The target is a putative resolvase from Actinomycetes.

Target sequence: MKLSEWARRNGVHYQTAWQWARDGKMPVPVIKTATGRYLVLEQQAVPPGRAVAYCRVSSADQSNDLERQAGRVVTAATGMGLVVAEVVTEVGSGLNDKRPKLARLLRDATVTTIVVEHRDRLTRFGLEHLTAALEAAGRRIVIIDEEGVDDDLVRDMTEVLTSFCARLYGRRSAARRAKAALRAAGEAA

Starting binder: SMRERRRQRKIAAIKGNIRFLKIVLRALRMLLRQTDDEELARDIREKIAEAQDYLRYYQEQLARLQ

In silico complex, binder last:
Amino acid sequence: MKLSEWARRNGVHYQTAWQWARDGKMPVPVIKTATGRYLVLEQQAVPPGRAVAYCRVSSADQSNDLERQAGRVVTAATGMGLVVAEVVTEVGSGLNDKRPKLARLLRDATVTTIVVEHRDRLTRFGLEHLTAALEAAGRRIVIIDEEGVDDDLVRDMTEVLTSFCARLYGRRSAARRAKAALRAAGEAA
Amino acid sequence: SMRERRRQRKIAAIKGNIRFLKIVLRALRMLLRQTDDEELARDIREKIAEAQDYLRYYQEQLARLQ
């Protein structure tokens, strides 16, 4: 961020901000460029944002589990001093991108904390990259049960196999063929 | 103790997930051999890579609990 932009946003005269940068008195980190200009590190100050609880199940028949997740997440977040502004619930697989409510939260920069019960409520893969991207913007993921074991793995992976079997053999027999493939693979071990 | 029993149940669950992921990987490789469709083959290979990453995650979690 340009020093002049920082000064404008914070109600400080540019000359004052420049003197603070020169004297090492800036309240946020700055760097001096090769041309002698001061830049404020853009990731240093994120305005106070809101915390949102995100709850997910892989299938609509698991809707009672959404209430259990929400209760646990809100209780834990409150115990950490967070005020949960919204509880978002979604039915969708942790193995695909078809989660429009999660996508909305990720695009909303005012949501600076996303609280989930377990890592797999967000995603089964790529959590480290998602976390790093959010942290670069001063946003974070809070996982309540970091040692939790995912109870939806079998369902999610069976759905993946069923989808491939539908493309290979046709939709009508896909689930039966996916189960047969799992049995055959288990017996080959 | 209750803490040790809880830890052992968690270890057993992780071991179960590791075993299941190995079976899934074999099943995906079986399906990959059966397709001549390059788009389907690419999608299957992508899921194989993702399942391998998840298997590595559980193997690391198991190592930390032992």
């Amino acid at each position: 961020m340009k020093l002049s932009e920082w000064a404008r946003r914070n109600g400080v005269h540019y000359q004052t901000a420049w003197q603070w940068a020169r004297d090492g008195k800036m309240p946020v980190p700055v760097i001096k460029t090769a041309t002698g200009r001061y830049l404020v590190l853009e990731q240093q100050a994120v305005p106070p944002g809101r915390a949102v609880a995100y709850c997910r199940v892989s299938s609509a028949d698991q809707s009672n589990d959404l209430e259990r997740q929400a209760g646990r997440v809100v209780t834990a977040a409150t115990g950490m001093g967070l005020v949960v502004a919204e509880v978002v619930t979604e039915v969708g697989s942790g193995l695909n991108d078809k989660r429009p409510k999660l996508a909305r939260l990720l695009r909303d920069a005012t949501v600076t904390t996303i609280v989930v019960e377990h890592r797999d409520r967000l995603t089964r893969f790529g959590l480290e990259h998602l976390t790093a991207a959010l942290e670069a913007a001063g946003r974070r993921i809070v996982i309540i049960d970091e040692e939790g074991v995912d109870d939806d793995l079998v369902r999610d992976m069976t759905e993946v196999l069923t989808s491939f079997c539908a493309r290979l053999y046709g939709r009508r027999s896909a689930a039966r063929r996916a189960k047969a493939a799992l049995r055959a693979a288990g017996e080959a071990a | 103790s209750m803490r040790e029993r809880r830890r052992q149940r968690k270890i057993a669950a992780i071991k179960g997930n590791i075993r299941f992921l190995k079976i899934v990987l074999r099943a995906l490789r079986m399906l990959l051999r059966q397709t001549d469709d390059e788009e389907l083959a690419r999608d299957i290979r992508e899921k194989i890579a993702e399942a391998q990453d998840y298997l590595r995650y559980y193997q690391e979690q198991l190592a930390r609990l032992q």

All structures and binding effects described here are predicted by computer rather than measured in a laboratory.

## Trial 1

The binder's Gln34 hydrogen-bonds to the target's Tyr169, while its Gln61 makes no consistent contact. What do Gln34Glu and Gln61Met do together?

Predicted affinity is about the same, so the starting design remains the running best. Glu34 keeps the hydrogen bond, probably because a carboxylate can also accept one from tyrosine. Met61 rests against the target's Glu147 without evident gain.

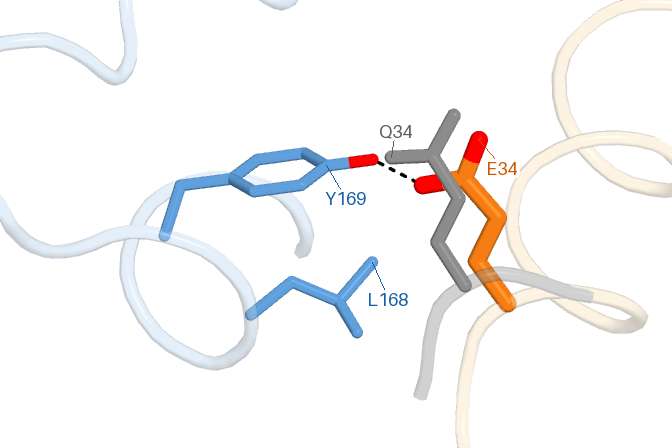
Gln34Glu, with the old side chain in gray, the new one in orange and the target's Leu168 and Tyr169 in blue. Only one of the repeated predictions is pictured each time, with dashes for its possible hydrogen bonds; the text counts only contacts that most of the models share.

## Trial 2

Leu40, in the binder's second helix, sits against the target's Phe164, Arg167 and Leu168. How does Leu40Tyr fare?

It comes out behind in the prediction and is dropped. Tyr40 adds a hydrogen bond to the backbone of Phe164 but loses touch with Leu168. A large polar ring may fit here less well than leucine.

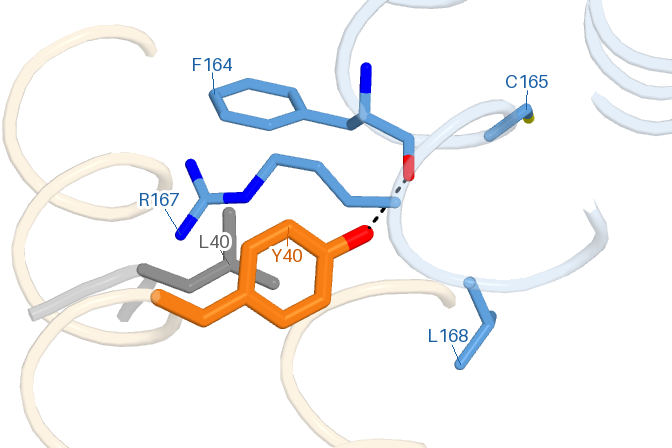
Leu40Tyr beside the target's Phe164, Arg167 and Leu168.

## Trial 3

In the binder's first helix, Lys10 forms a salt bridge with the target's Glu147, and Phe20 covers the target's Leu153, Val154 and Met157. What follows from Lys10Gly with Phe20Arg?

The pair ties with the running best in silico and is not kept. The salt bridge disappears, and Arg20 touches only Val154. The binder's Tyr54 leaves Leu153 and hydrogen-bonds to the backbone of the target's Arg124. The contacts do not readily explain why these losses cost so little.

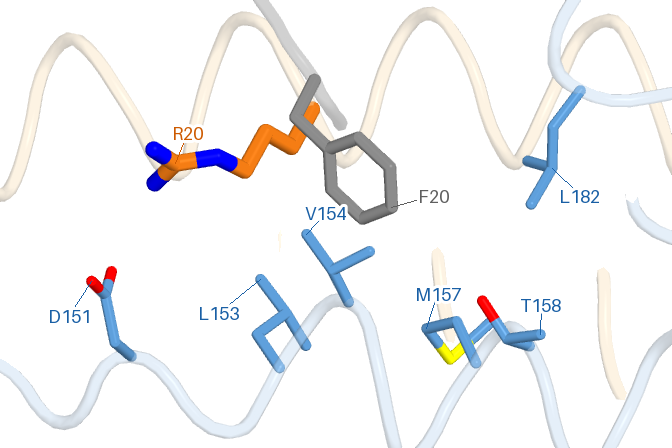
Phe20Arg near the target's Leu153, Val154 and Met157.

## Trial 4

The binder's Leu31 lies against the target's Cys165, a turn from where Gln34 bonds to the target's Tyr169. What happens with Leu31Glu and Gln34Glu?

Predicted affinity is far lower, and the pair is rejected. No reliable bound structure emerges. Since Gln34Glu is tolerated in trial 1, suspicion falls on placing a charge at hydrophobic position 31, though that mutation is not tested alone.

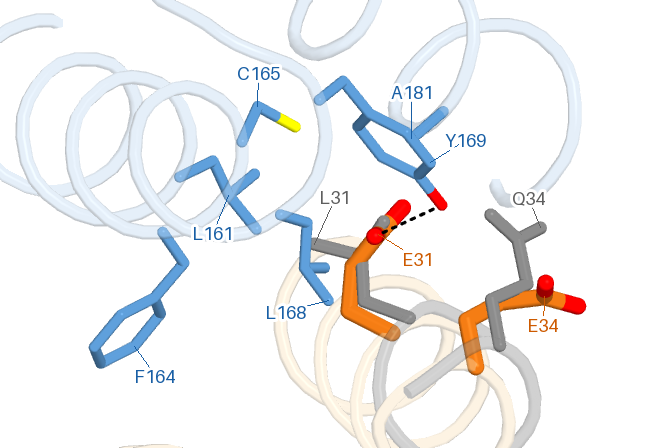
Leu31Glu and Gln34Glu with the target's Cys165, Leu168 and Tyr169.

## Trial 5

The binder's Phe20 spans the target's Leu153, Val154 and Met157. How does Phe20Ile compare?

It underperforms in silico, so phenylalanine stays. Ile20 no longer reaches Met157, and the binder's Lys47 and Tyr54 lose the target's Val160 and Leu153, respectively. Shorter reach is a tempting explanation, but Arg20 also loses Met157 in trial 3 with no net penalty, so the cause remains open.

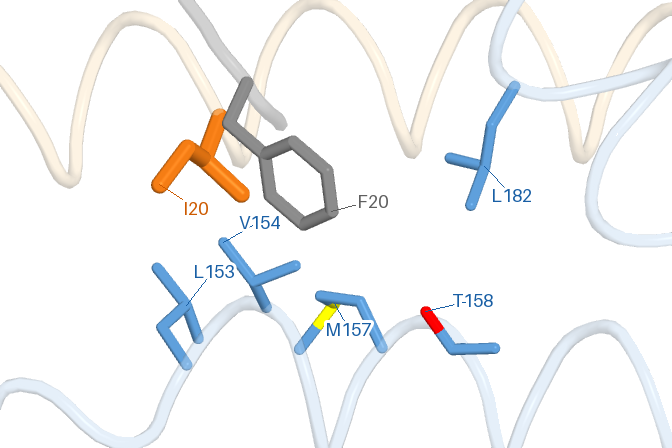
Phe20Ile facing the target's Leu153, Val154 and Met157.

## Trial 6

Asp43, on the binder's second helix, touches the target's Phe164 and forms a salt bridge with its Arg167. What is the effect of Asp43Gln?

Predicted binding is essentially unchanged, and Asp43 is retained. Gln43 still touches Phe164 and hydrogen-bonds to Arg167, while the binder's Leu31 picks up the target's Leu168. A neutral polar partner apparently serves this arginine about as well as an acid.

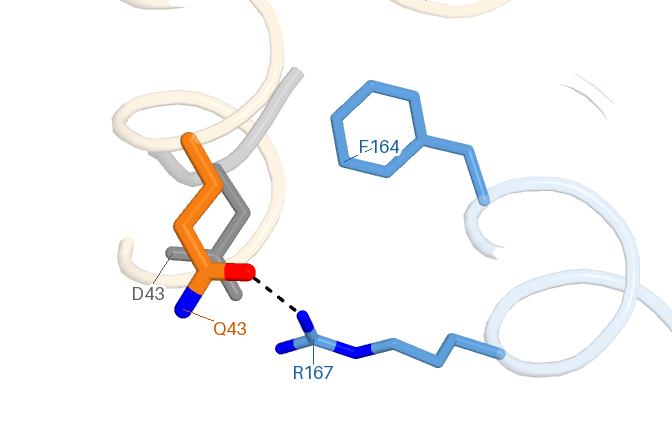
Asp43Gln next to the target's Phe164 and Arg167.

## Trial 7

The binder's Leu40 contacts the target's Phe164, Arg167 and Leu168. Farther along the helix, Tyr54 hydrogen-bonds to the target's Asp120 and nestles against its Arg124, Phe125 and Leu153. Where do Leu40His and Tyr54Lys lead?

They are predicted to weaken binding and are discarded. His40 hydrogen-bonds to Arg167 and the Phe164 backbone but loses Leu168. Lys54 forms a salt bridge with Asp120 and touches the target's Met157, giving up the ring's other contacts. The new polar bonds may not repay the lost packing, although neither mutation can be blamed individually.

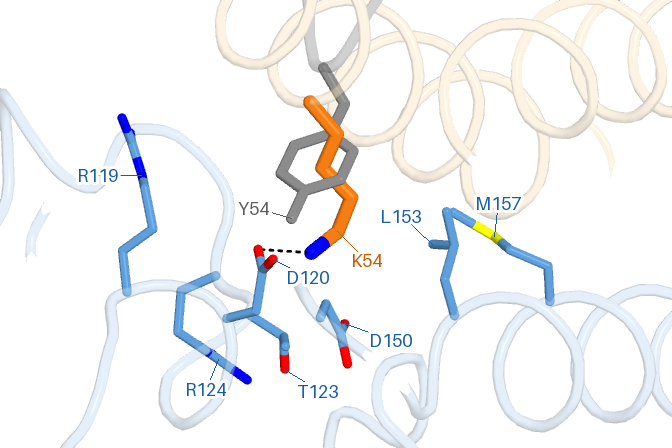
Tyr54Lys among the target's Asp120, Arg124, Leu153 and Met157.

## Trial 8

The binder's Ala27 tucks against the target's Leu161 and Ala181, and its Asp43 pairs with the target's Arg167. What comes of Ala27Asp plus Asp43Lys?

The variant falls far behind in the prediction and is set aside. It cannot be placed on the target with confidence. Burying an acid among nonpolar residues could be responsible, as could bringing two positive charges together.

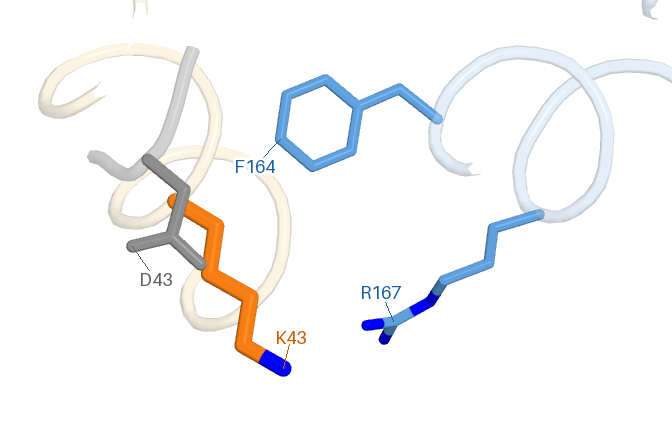
Asp43Lys with the target's Phe164 and Arg167.

## Trial 9

The binder's Phe20 meets the target's Leu153, Val154 and Met157, while its Ala27 meets the target's Leu161 and Ala181. How do Phe20Glu and Ala27Leu perform?

Predicted affinity is lower, leaving the running best in place. Glu20 retains only Val154. Leu27 additionally reaches the target's Leu182 and Ala185, but the binder's Arg26 and Met30 lose their packing against Ala185. The leucine may crowd its neighbours, or the acid may suit the nonpolar patch poorly.

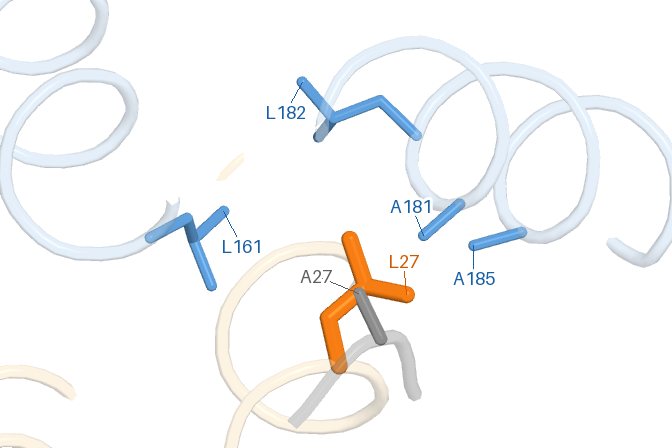
Ala27Leu amid the target's Leu161, Ala181, Leu182 and Ala185.

## Trial 10

The binder's Leu28 touches the target's Leu161 and Phe164, and its Leu40 touches the target's Phe164, Arg167 and Leu168. What if Leu28Thr accompanies Leu40Tyr?

This combination underperforms in silico, and both leucines stay. Thr28 loses Leu161. Tyr40 again bonds to the Phe164 backbone, this time keeping Leu168. Because Leu40Tyr is unfavorable alone, the threonine's share is unclear.

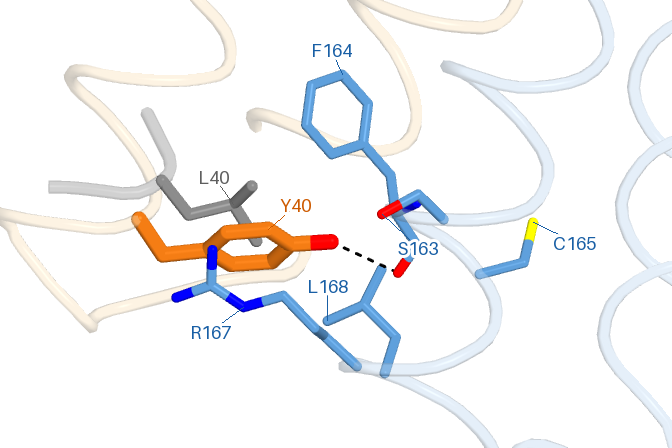
Leu40Tyr alongside the target's Ser163, Phe164, Arg167 and Leu168.

## Trial 11

The binder's Asp43 and Ile44 both lean on the target's Phe164, with Asp43 also bridging to the target's Arg167. What results from Asp43Lys and Ile44Leu?

The prediction puts the pair behind, so neither is adopted. Both new residues still touch Phe164, but Lys43 brings a positive charge close to Arg167. As neutral Gln43 is tolerated, repulsion seems likelier than the missing salt bridge, though Leu44 may contribute.

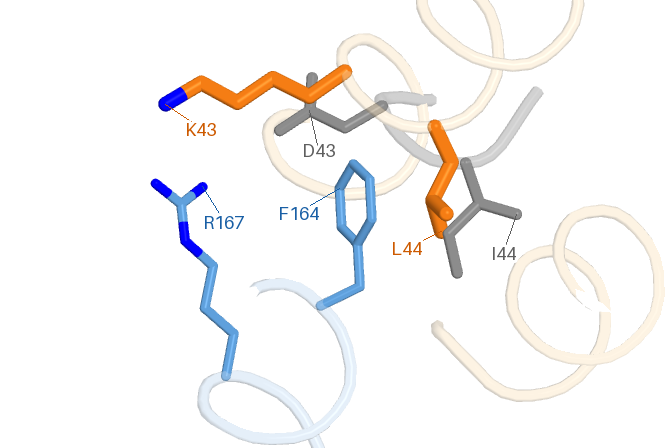
Asp43Lys and Ile44Leu by the target's Phe164 and Arg167.

## Trial 12

Tyr57, late in the binder's second helix, rests on the target's Arg119. What does Tyr57Glu do?

Predicted affinity holds roughly level, and the running best stands. Glu57 forms a salt bridge with Arg119, suggesting that charge pairing and ring packing are worth about the same here.

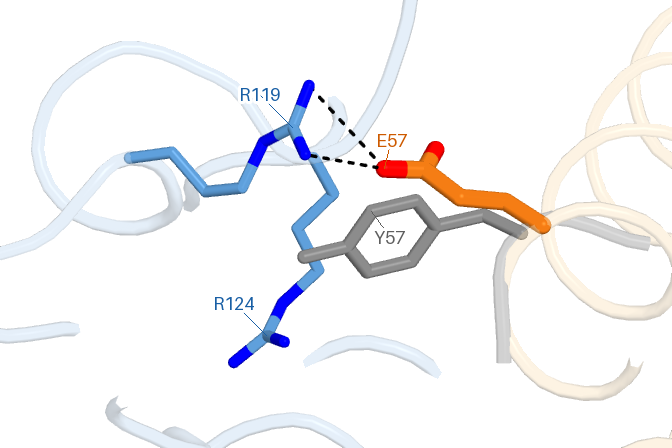
Tyr57Glu near the target's Arg119 and Arg124.

## Trial 13

The binder's Glu39 only grazes the target's Arg167. How does the design respond to Glu39Ser?

It comes out about even in the prediction, and the mutation is not carried forward. Ser39 makes similarly marginal contact, so this position probably contributes little.

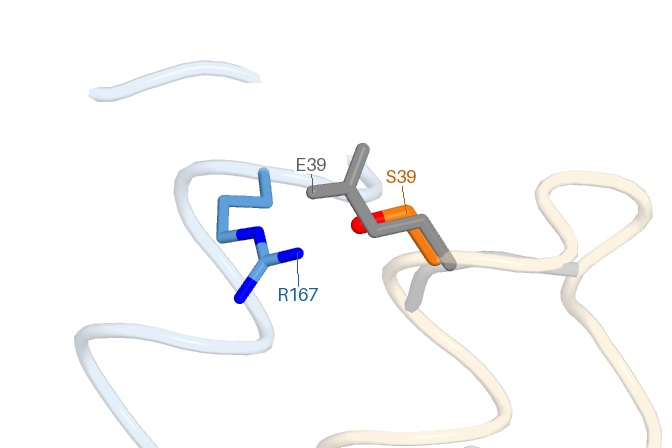
Glu39Ser and the target's Arg167.

## Trial 14

On the binder's first helix, Ile23 fits against the target's Leu182, Ala185 and Gly186, and Leu28 against the target's Leu161 and Phe164. What is the outcome of Ile23Glu with Leu28Arg?

The pair is predicted to weaken binding greatly and is rejected. There is no dependable model of the complex to inspect. Both mutations put charges against nonpolar surfaces, where shedding their surrounding water is likely to be costly.

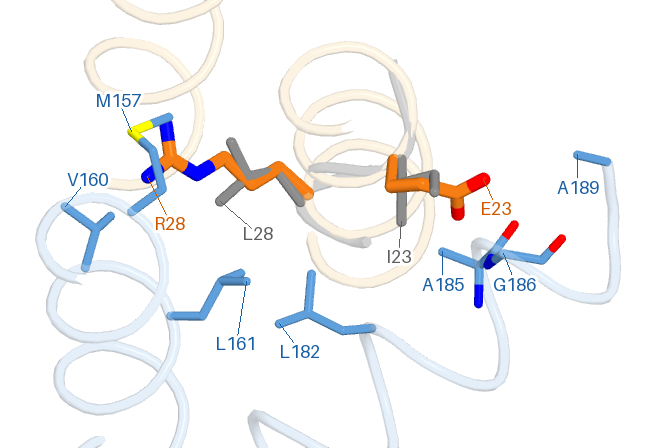
Ile23Glu and Leu28Arg, overlaid on the earlier design's pose, with the target's Leu161, Leu182, Ala185 and Gly186.

## Trial 15

Lys47, midway along the binder's second helix, hydrogen-bonds to the backbone of the target's Leu95 and lies across its Val160 and Phe164. How does Lys47Phe fare?

Predicted affinity is far higher, and this variant becomes the running best. Phe47 gives up the hydrogen bond, keeps Val160 and Phe164, and adds the target's Phe125 and Met157. The ring probably fills a hydrophobic site that suits a charged lysine poorly. Elsewhere, the binder's Lys10 gains a salt bridge to the target's Asp145, Phe20 reaches the target's Leu182, and Tyr54 hydrogen-bonds to the target's Arg124.

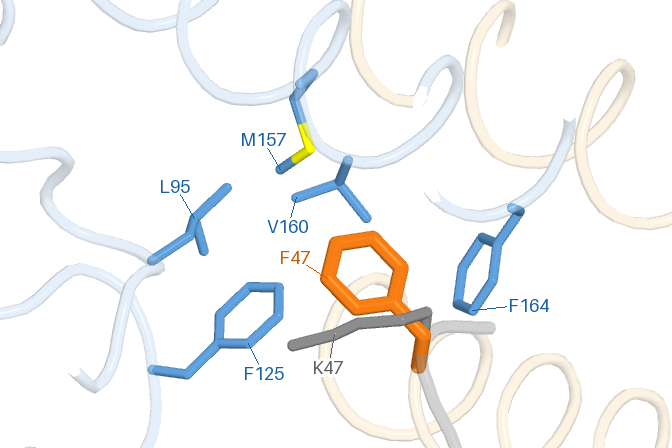
Lys47Phe among the target's Leu95, Phe125, Met157, Val160 and Phe164.

## Trial 16

With Phe47 in place, the binder's Glu50 sits against the target's Phe125, and its Gln61 just brushes the target's Glu146 and Glu147. What do Glu50Gln and Gln61Met do?

Together they outperform the running best in silico, and both are kept. Gln50 stays on Phe125, Met61 settles against Glu147, and the binder's Tyr58 gains contact with the target's Val149. Removing a charge beside Phe125 may help, as may the added packing. Gln61Met brings no net gain in the different setting of trial 1, but neither mutation is isolated.

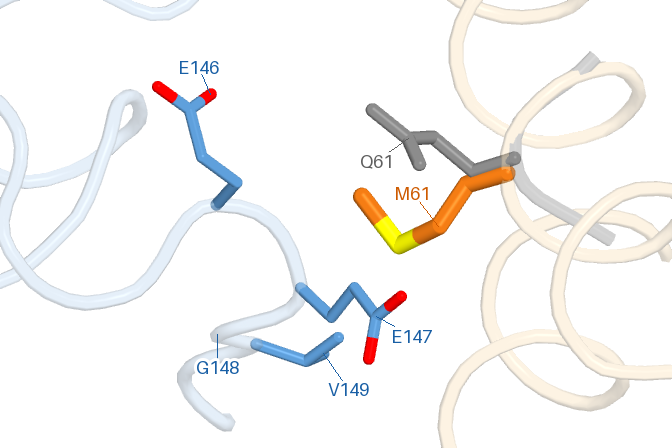
Gln61Met beside the target's Glu146, Glu147 and Val149.

## What the target wants

The best design overall carries Lys47Phe, Glu50Gln and Gln61Met, and comes out far ahead of the start in the prediction, with a confidently modelled interface.

Final binder: SMRERRRQRKIAAIKGNIRFLKIVLRALRMLLRQTDDEELARDIREFIAQAQDYLRYYQEMLARLQ

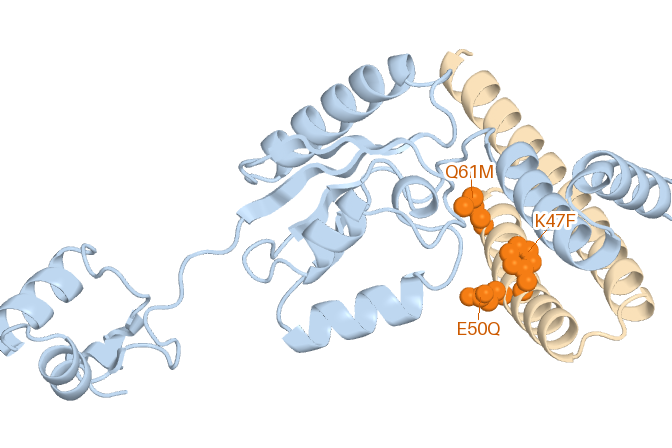
The final complex, with the target in pale blue, the binder in pale orange and the side chains that differ from the start as orange spheres.

The predictions favor a binder whose two helices present a hydrophobic face to the target's Leu153, Met157, Leu161 and Phe164 and their neighbours. The clearest preference is for phenylalanine at binder position 47. Single mutations also support Phe20 over isoleucine and Leu40 over tyrosine. Paired mutations suggest, less firmly, keeping the binder's Ile23, Leu28 and Leu31 nonpolar, Ala27 small and uncharged, and Tyr54 aromatic.

Around that core, the predictions favor Gln50 and Met61 as a pair, and accept aspartate or glutamine at position 43, opposite the target's Arg167. Binder positions 39 and 57 tolerate the substitutions tried, as do 10 and 34 in some combinations.

The variants with the lowest predicted affinity all add charge to the hydrophobic face, at positions 23, 27, 28 or 31, although arginine at 20 is tolerated alongside Gly10. The predictions also discourage a positive charge facing the target's Arg167, and trading nonpolar packing in the core for extra hydrogen bonds.